Side-chain swaps in a nanobody designed against DndE

The target is the DNA sulfur modification protein DndE from Desulfovibrionaceae.

Target sequence: MEELTIQRIPFTKDADNKLRSLKARTGITPNILCRIGFCMSLELPTEPNDVSEAEKGREINRFTLFGEYESCFLAMLAIWKKKKGSTCSLDELLIRHMNRGATSIAQSIHLFK

Starting nanobody, numbered sequentially: QVQLQESGGGLVQPGGSLRLSCAASGRSISLATMGWFRQAPGKGREFVASIRGYDGRTDYTDSVKGRFTISRDNAKNTMYLQMNNLKPEDTATYYCARARSLSNPISVEDYAHWGQGTQVTVSS

A model of the two together, with the target as the first chain:
């Protein structure tokens, strides 16, 4: 079975900026924002785009990102991969979904002013 | 699109050293998986080394392990290949390239954006 090997999840500069702005406006920590955004990204019908051409921003430690719920989030990712038939590794898919997720949560949070 | 330009090649005696540079423009390489390939006359391009973007994991073909070191400087958007203890069989045109995804592949087909190459000649 494929295993996740990544320990620090990188965010693009753009995603990092969105997370900083959201924290400043809402008081919600980036790890919570990322968890919500990740779930929003999994709901979208498309595979998230490659991020390899973007400038790197922050990294978030895997344990900080998921806390005690890591198994649940990783199970959701694995199920998504199998359902979609993606050939990307779990490491790559996690990075893509987390980064698309940051955009997803940023687009939605403005609705809560 | 990313544009890649190699430099630092030249003529060197066996046992010598060279440092190749791969300057990138247009796109950042800070998250990219970057690789070095080489091509000797009459042969295909072969994998030399790669550096994975998200964790910096490196991979090397067996014949260069312990002699070559791949690195990057994200602030300069530049990748390097330090080549020590050079041998005549290292003579080739060296190309840098960016992988199509975040993986760490060794096949030419998995790399998209290529530089124009820099010649390394190891001869007495």
């Amino acid at each position: 079975m494929e295993e996740l090997t990544i320990q620090r999840i990188p965010f693009t500069k753009d995603a990092d900026n969105k997370l900083r702005s959201l924290k400043a406006r809402t008081g919600i920590t980036p790890n919570i924002l990322c968890r919500i955004g990740f779930c929003m990204s999994l709901e979208l019908p498309t595979e998230p785009n490659d991020v390899s051409e973007a400038e790197k921003g922050r990294e978030i430690n895997r344990f900080t990102l998921f806390g005690e719920y890591e198994s649940c989030f990783l199970a959701m990712l694995a199920i998504w991969k199998k359902k979609k038939g993606s050939t990307c590794s779990l490491d790559e898919l996690l990075i893509r979904h987390m980064n698309r997720g940051a955009t997803s949560i940023a687009q939605s949070i403005h609705l809560f002013k | 699109q990313v544009q890649l330009q190699e430099s630092g090649g030249g003529l060197v005696q066996p046992g010598g050293s060279l440092r190749l540079s791969c300057a990138a423009s247009g796109r950042s390489i800070s998250l990219a998986t970057m690789g070095w390939f080489r091509q000797a006359p009459g042969k295909g391009r072969e994998f030399v080394a790669s550096i994975r973007g998200y964790d910096g994991r490196t991979d090397y073909t067996d014949s260069v392990k312990g002699r070559f070191t791949i690195s990057r400087d994200n602030a300069k958007n530049t990748m390097y290949l330090q080549m020590n203890n050079l041998k005549p069989e290292d003579t080739a045109t060296y190309y840098c390239a960016r992988a199509r995804s975040l993986s760490n592949p060794i096949s030419v087909e998995d790399y998209a954006h290529w530089g124009q190459g820099t010649q390394v000649t190891v001869s007495s």

Structures and binding changes all come from computational prediction, not laboratory measurement.

1. In S28K+L31F+S103D, binder S28 starts against target E55, L31 against target P10, T12, S52 and K56, and S103 at the edge of target E92. This mutant is flagged as probably much looser than the starting design, which is kept. No reliable placement emerges; phenylalanine may crowd the leucine site, or aspartate may repel E92.

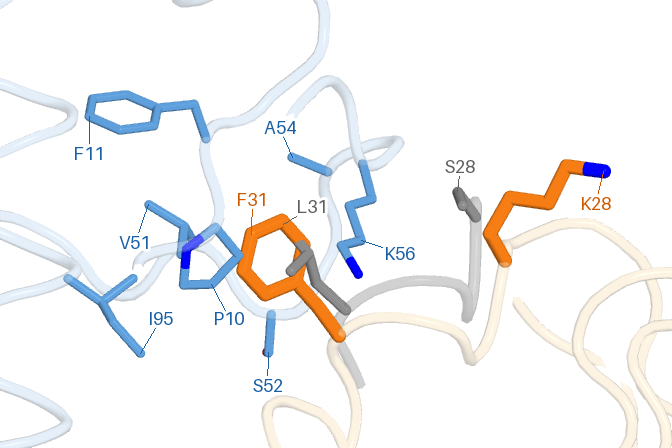
L31F and S28K near target P10, S52 and K56, with old side chains gray, new ones orange and target residues blue. Throughout, dashed lines are the polar contacts of just the one model drawn; the discussion ignores those that don't recur across predictions.

2. L102N replaces a CDR3 leucine lying against target S52, E92 and I95. Predicted affinity stays about the same, and the swap is not kept. Asparagine only grazes target D50, S52 and E92, and binder Y54 loses its hydrogen bond to target D91. New links may compensate: binder R52 forms a salt bridge with D91, and binder R57 hydrogen-bonds to target T5.

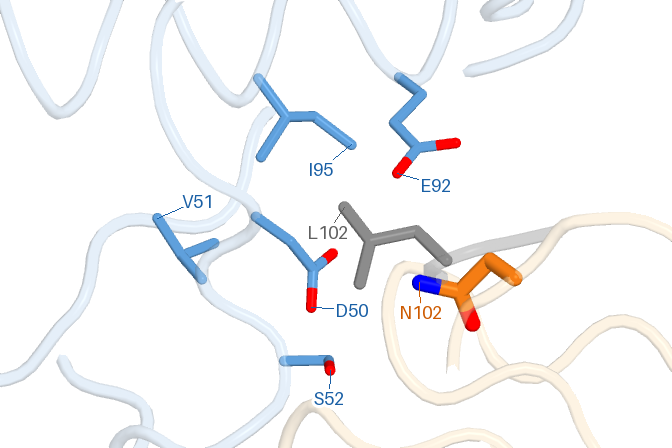
L102N with target D50, S52, E92 and I95.

3. R98K changes a CDR3 arginine that hydrogen-bonds to target S52 and forms a salt bridge with target E53. The modelled grip is tighter, making this the best design so far. Lysine keeps the hydrogen bond and rests against both residues, though without the salt bridge in this model. Its slimmer tip may fit this loop better.

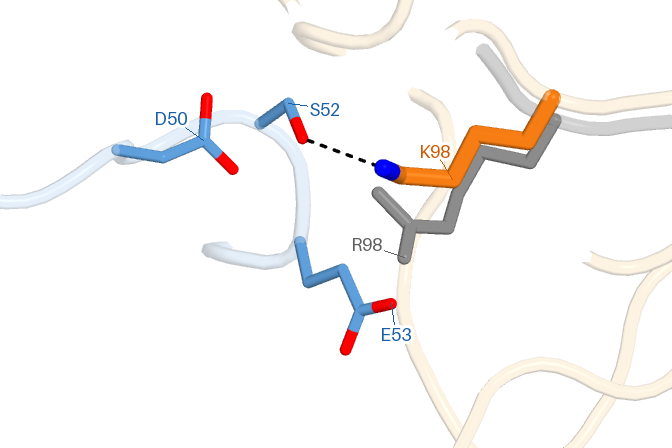
R98K with target D50, S52 and E53.

4. L31F+L102F+S103N alters L31, against target P10, S52 and K56; L102, against target S52, E92 and I95; and S103, near E92. The combination is predicted to weaken binding greatly and is dropped. The binder cannot be placed with confidence, perhaps because one or both aromatic rings are too bulky.

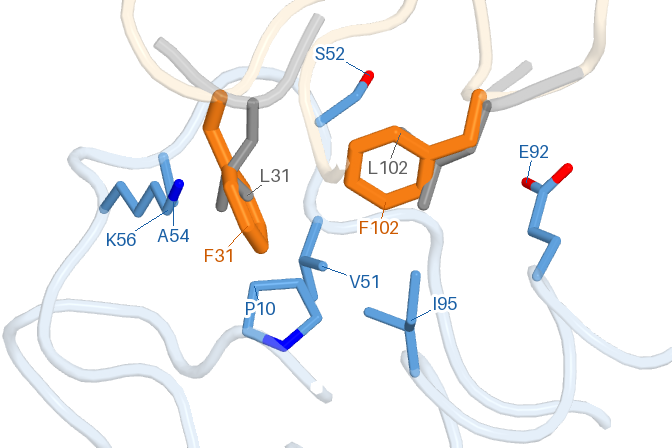
L31F and L102F with target P10, K56, E92 and I95.

5. R27K+Y54R+K98G changes R27 and K98, both touching target E53, and CDR2 Y54, which lies against target I6, P10 and I95 and hydrogen-bonds to D91. Against the best design so far, the computed outcome is a large loss. The complex becomes uncertain. Losing the ring from a largely nonpolar patch and losing the lysine side chain are both plausible causes.

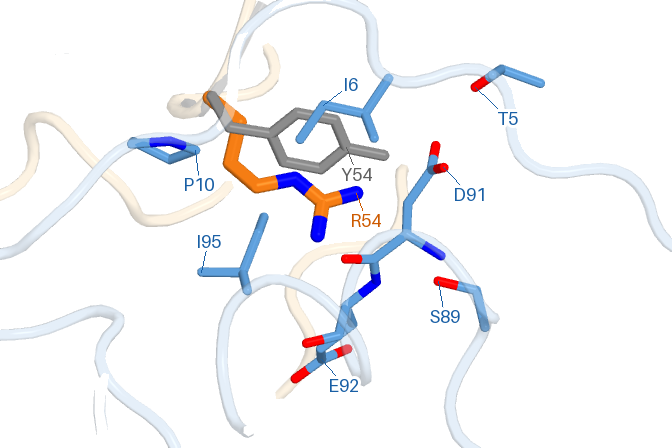
Y54R laid onto the earlier pose, with target I6, P10, D91 and I95.

6. S28Q+K98R+S101P affects S28, against target E55; K98, at target S52 and E53; and S101, skimming target D50 and E92. The mutant is predicted to be far less able to bind and is discarded. No dependable arrangement appears. The starting design accommodates arginine at 98, so another swap probably contributes, perhaps proline constraining CDR3.

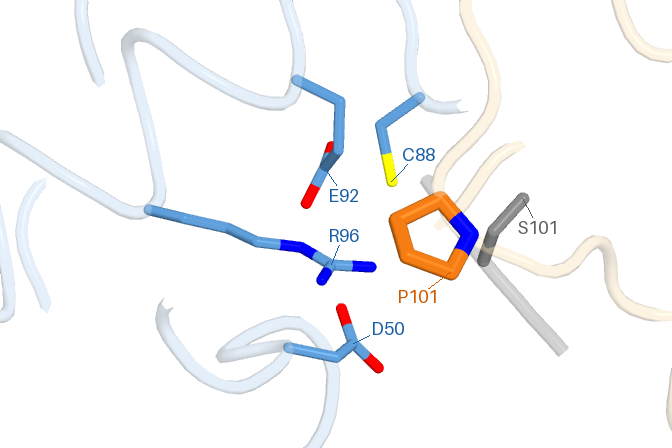
S101P with target D50, C88, E92 and R96.

7. R27K+S28T+L102I changes the residues meeting target E53, E55 and the S52/E92/I95 surface, respectively. It is flagged as probably much looser than the best design so far. K27 keeps the salt bridge, T28 touches the target only lightly, and binder Y54 no longer rests against target D91. I102 retains its neighbors and adds target V51, while its backbone hydrogen bond moves from E92 to D50. These modest shifts do not explain so large a drop.

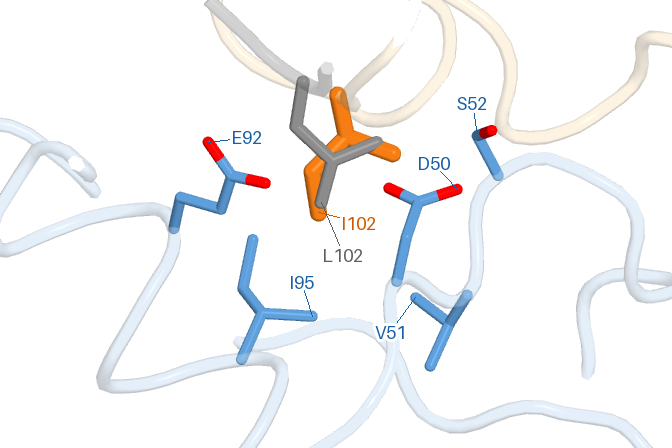
L102I with target D50, V51, E92 and I95.

8. In S30E+S101K+A112G, S30 initially hydrogen-bonds to the backbone of target K56, S101 skims target D50 and E92, and A112 makes no stable contact. Predicted affinity rises, and all these swaps are carried forward. E30 lies against K56, while K101 reaches out to hydrogen-bond to target T87 and touch C88. G112 stays out of contact, and binder L102 loses target S52 and I95. Charge complementarity at 30 and longer reach at 101 may help, but neither is isolated.

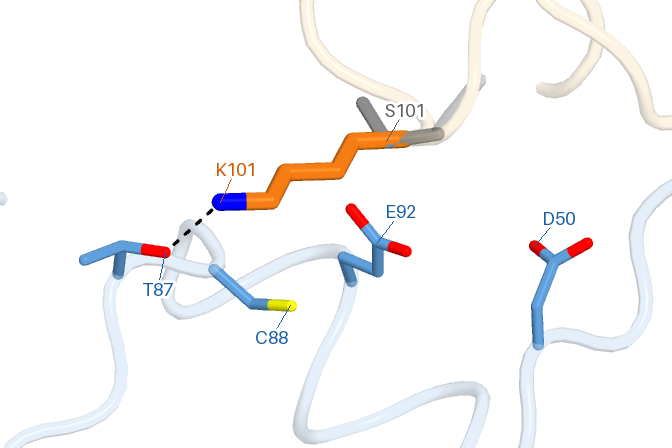
S101K with target D50, T87, C88 and E92.

9. E30D+Y54K+K101L replaces the residues meeting target K56, the I6/D91/I95 patch and T87/C88, respectively. The modelled grip is far looser, so the mutant is set aside. The binder docks differently: D30 has no stable partner, K54 hydrogen-bonds to the backbone of target E53, and L101 lies against target P10, T12, V51 and K56. The replaced side chains probably helped fix the earlier orientation.

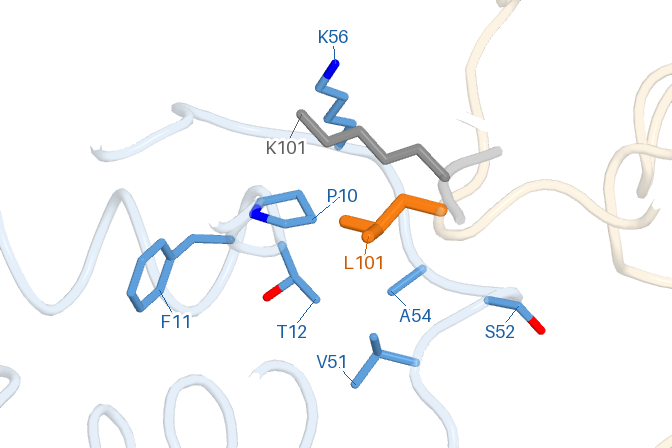
K101L with target P10, T12, V51 and K56, the old binder laid onto the new pose.

10. L31I+Y54T+R100G alters L31, against target P10, S52 and K56; Y54, on the I6/D91/I95 patch; and R100, which just brushes target D50. It is predicted to weaken binding sharply and is not retained. No trustworthy complex results. Threonine may be too short to replace tyrosine, and isoleucine branches differently from leucine.

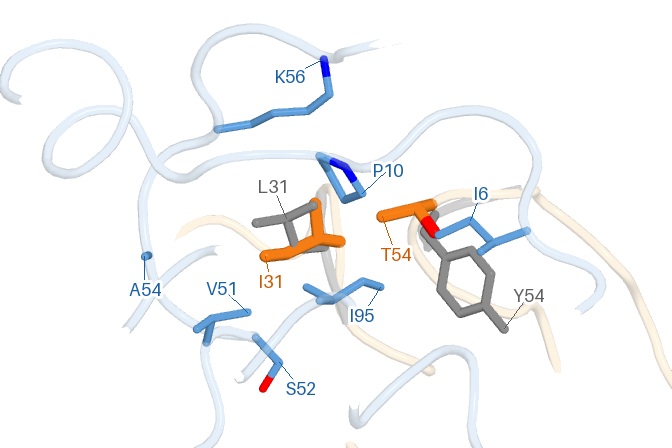
Y54T and L31I laid onto the earlier pose, with target I6, P10, K56 and I95.

11. R27S+L31F+R52K changes R27, paired with target E53; L31, against target P10, S52 and K56; and binder R52, lightly touching target T5 and D91. The computed outcome is a large loss relative to the best design so far. Placement is unreliable, as with every L31F mutant above, although serine's inability to form the salt bridge may also matter.

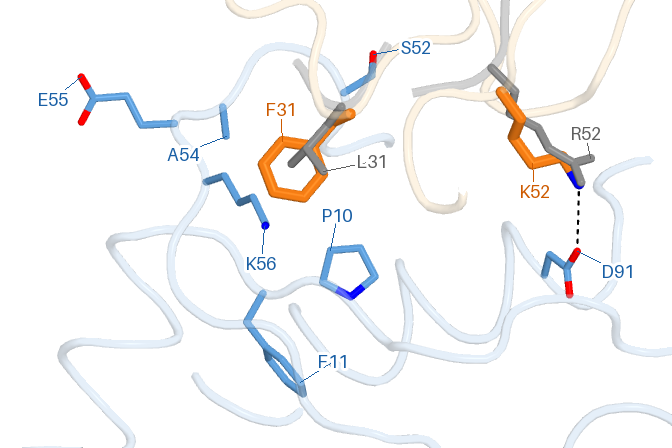
L31F and R52K with target P10, S52, K56 and D91.

12. L31N alone changes the CDR1 leucine resting against target P10, S52 and K56. It is predicted to leave the binder far less able to bind, and leucine stays. The model finds no convincing complex. Asparagine is similar in size but polar, which suggests that this site needs nonpolar contact with the proline ring and the lysine's carbon chain.

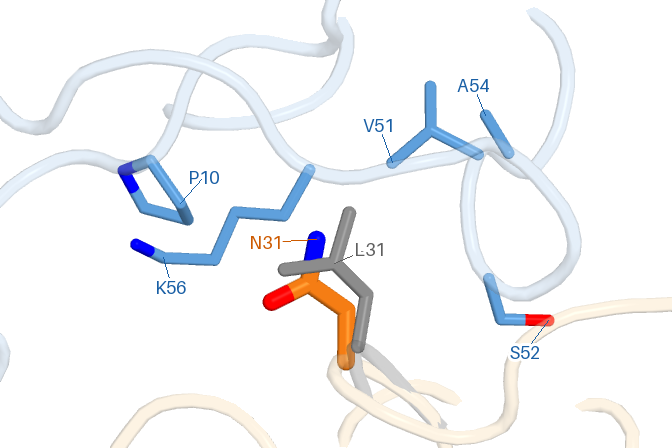
L31N laid onto the earlier pose, with target P10, S52 and K56.

13. E30R+L31V+R100I replaces E30 and L31, both against target K56, and R100, near target D50. The mutant is flagged as probably much looser than the best design so far. Its position is uncertain; arginine may repel K56, and valine may underfill the leucine site.

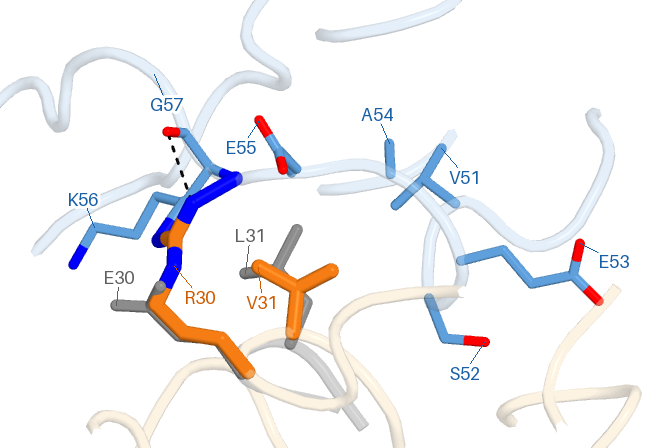
L31V and E30R with target S52, E55 and K56.

14. R27Y+S28N+Y54R changes R27, paired with target E53; S28, skimming target residues 52–55; and Y54, on the I6/D91/I95 patch. Predicted affinity falls steeply, and the swaps are dropped. No reliable docking emerges. Arginine could in principle pair with D91, but probably suits the neighboring isoleucines poorly, and position 27 also loses its charge.

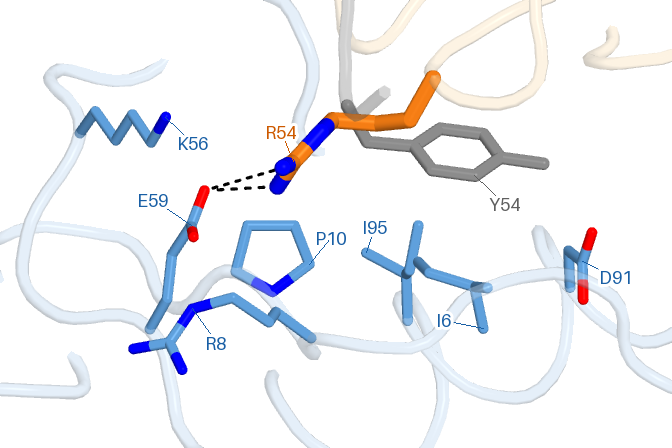
Y54R with target I6, P10, D91 and I95.

15. K98H+R100K+L102A alters K98, now hydrogen-bonded to target S52 and salt-bridged to E53; R100, near target D50; and L102, against target E92. The modelled grip is much looser, and the mutant is discarded. The interface is unresolved. Shorter, mostly neutral histidine may fail to pair with E53, while alanine offers less contact surface.

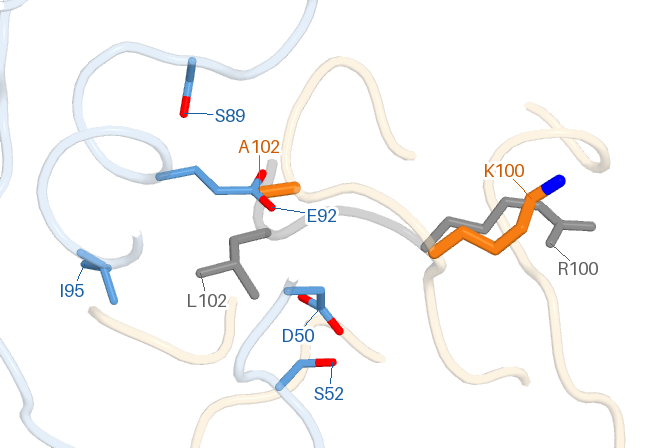
L102A and R100K laid onto the earlier pose, with target D50, E92 and I95.

16. G26H+M34L+S103Q changes G26 and M34, neither in stable contact, and S103, which grazes target E92. It is predicted to strengthen binding and becomes the best design so far. None of the new side chains steadily touches the target, but the backbone of binder framework residue V2 gains a hydrogen bond to target E53. The benefit may be indirect, through loop shape, and cannot be assigned to one swap.

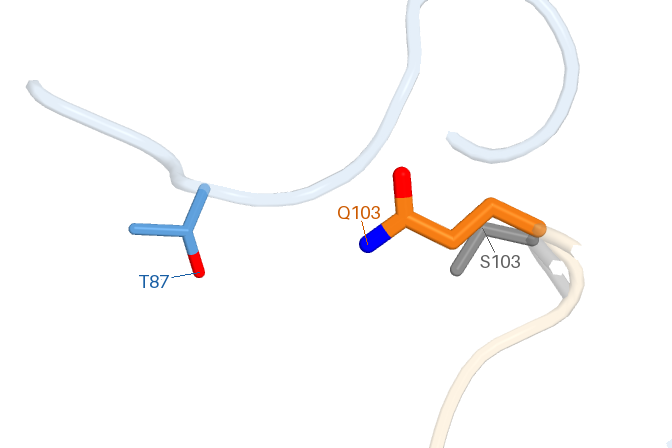
S103Q with target T87.

17. Y54Q+K98T+Q103Y replaces Y54, against target I6, P10, D91 and I95; K98, bonded to target S52 and E53; and Q103, which has no stable partner. The computed outcome is a large loss against the best design so far. The binder's location is uncertain, plausibly because the tyrosine ring and lysine charge disappear together.

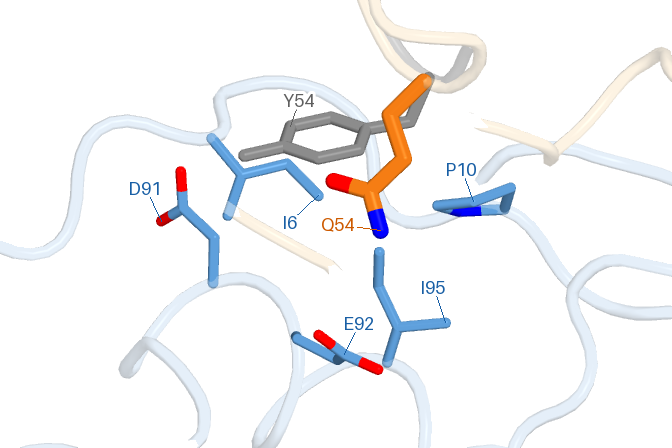
Y54Q laid onto the earlier pose, with target I6, P10, D91 and I95.

18. S28M+A32N+L102N affects S28 and A32, both lightly touching target S52, and L102, against target E92. The mutant is predicted to be far less able to bind and is set aside. No convincing interface forms. L102N alone was tolerated in the starting design, so crowding by the larger CDR1 residues is a possible cause.

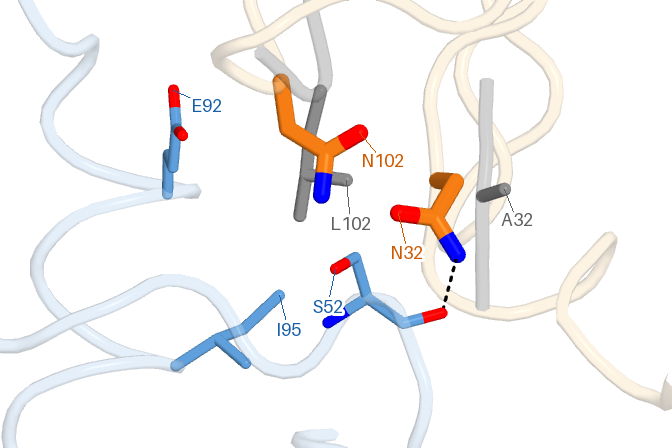
L102N and A32N with target S52, E92 and I95.

19. R27Q+S28G+L102A changes R27, paired with target E53; S28, skimming the same loop; and L102, against target E92. It is flagged as probably much looser than the best design so far. Placement is again unreliable; the lost charge, added flexibility and smaller side chain could each contribute.

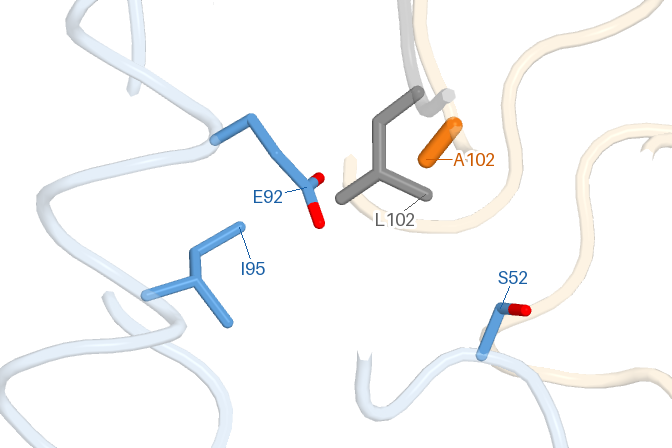
L102A with target S52, E92 and I95.

The best design overall is mutant 16, carrying G26H+S30E+M34L+R98K+S101K+S103Q+A112G. Its interface is confidently modelled, and it is predicted to bind far better than the start.

Final sequence: QVQLQESGGGLVQPGGSLRLSCAASHRSIELATLGWFRQAPGKGREFVASIRGYDGRTDYTDSVKGRFTISRDNAKNTMYLQMNNLKPEDTATYYCAKARKLQNPISVEDYGHWGQGTQVTVSS

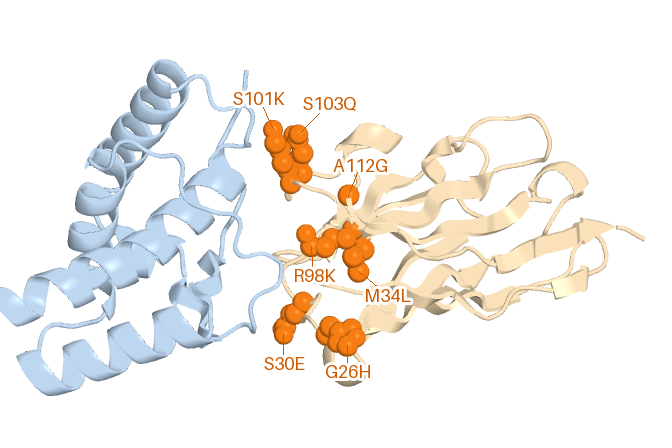
The final complex, with the target pale blue, the binder pale orange and side chains differing from the start as orange spheres.

The predictions favor a binder that combines nonpolar contacts with well-placed charges. The firmest evidence is for leucine at binder position 31, against target P10, S52 and K56, and for lysine over arginine at 98, beside target S52 and E53. Binder R27 supplies further positive charge to E53. Tyrosine at 54 covers target I6, P10 and I95 while hydrogen-bonding to D91, though it is never swapped alone. Glutamate at 30, beside target K56, and a long lysine at 101, reaching target T87 and C88, are favored as part of a combination. L102 meets target E92 but appears less demanding, since asparagine is tolerated there in the starting design.

The predictions argue against polar asparagine at 31. More tentatively, because the swaps come in groups, they also disfavor aromatic or β-branched residues at 31, replacing Y54, removing the positive charge at 27 or 98, and changing the small serine at 28.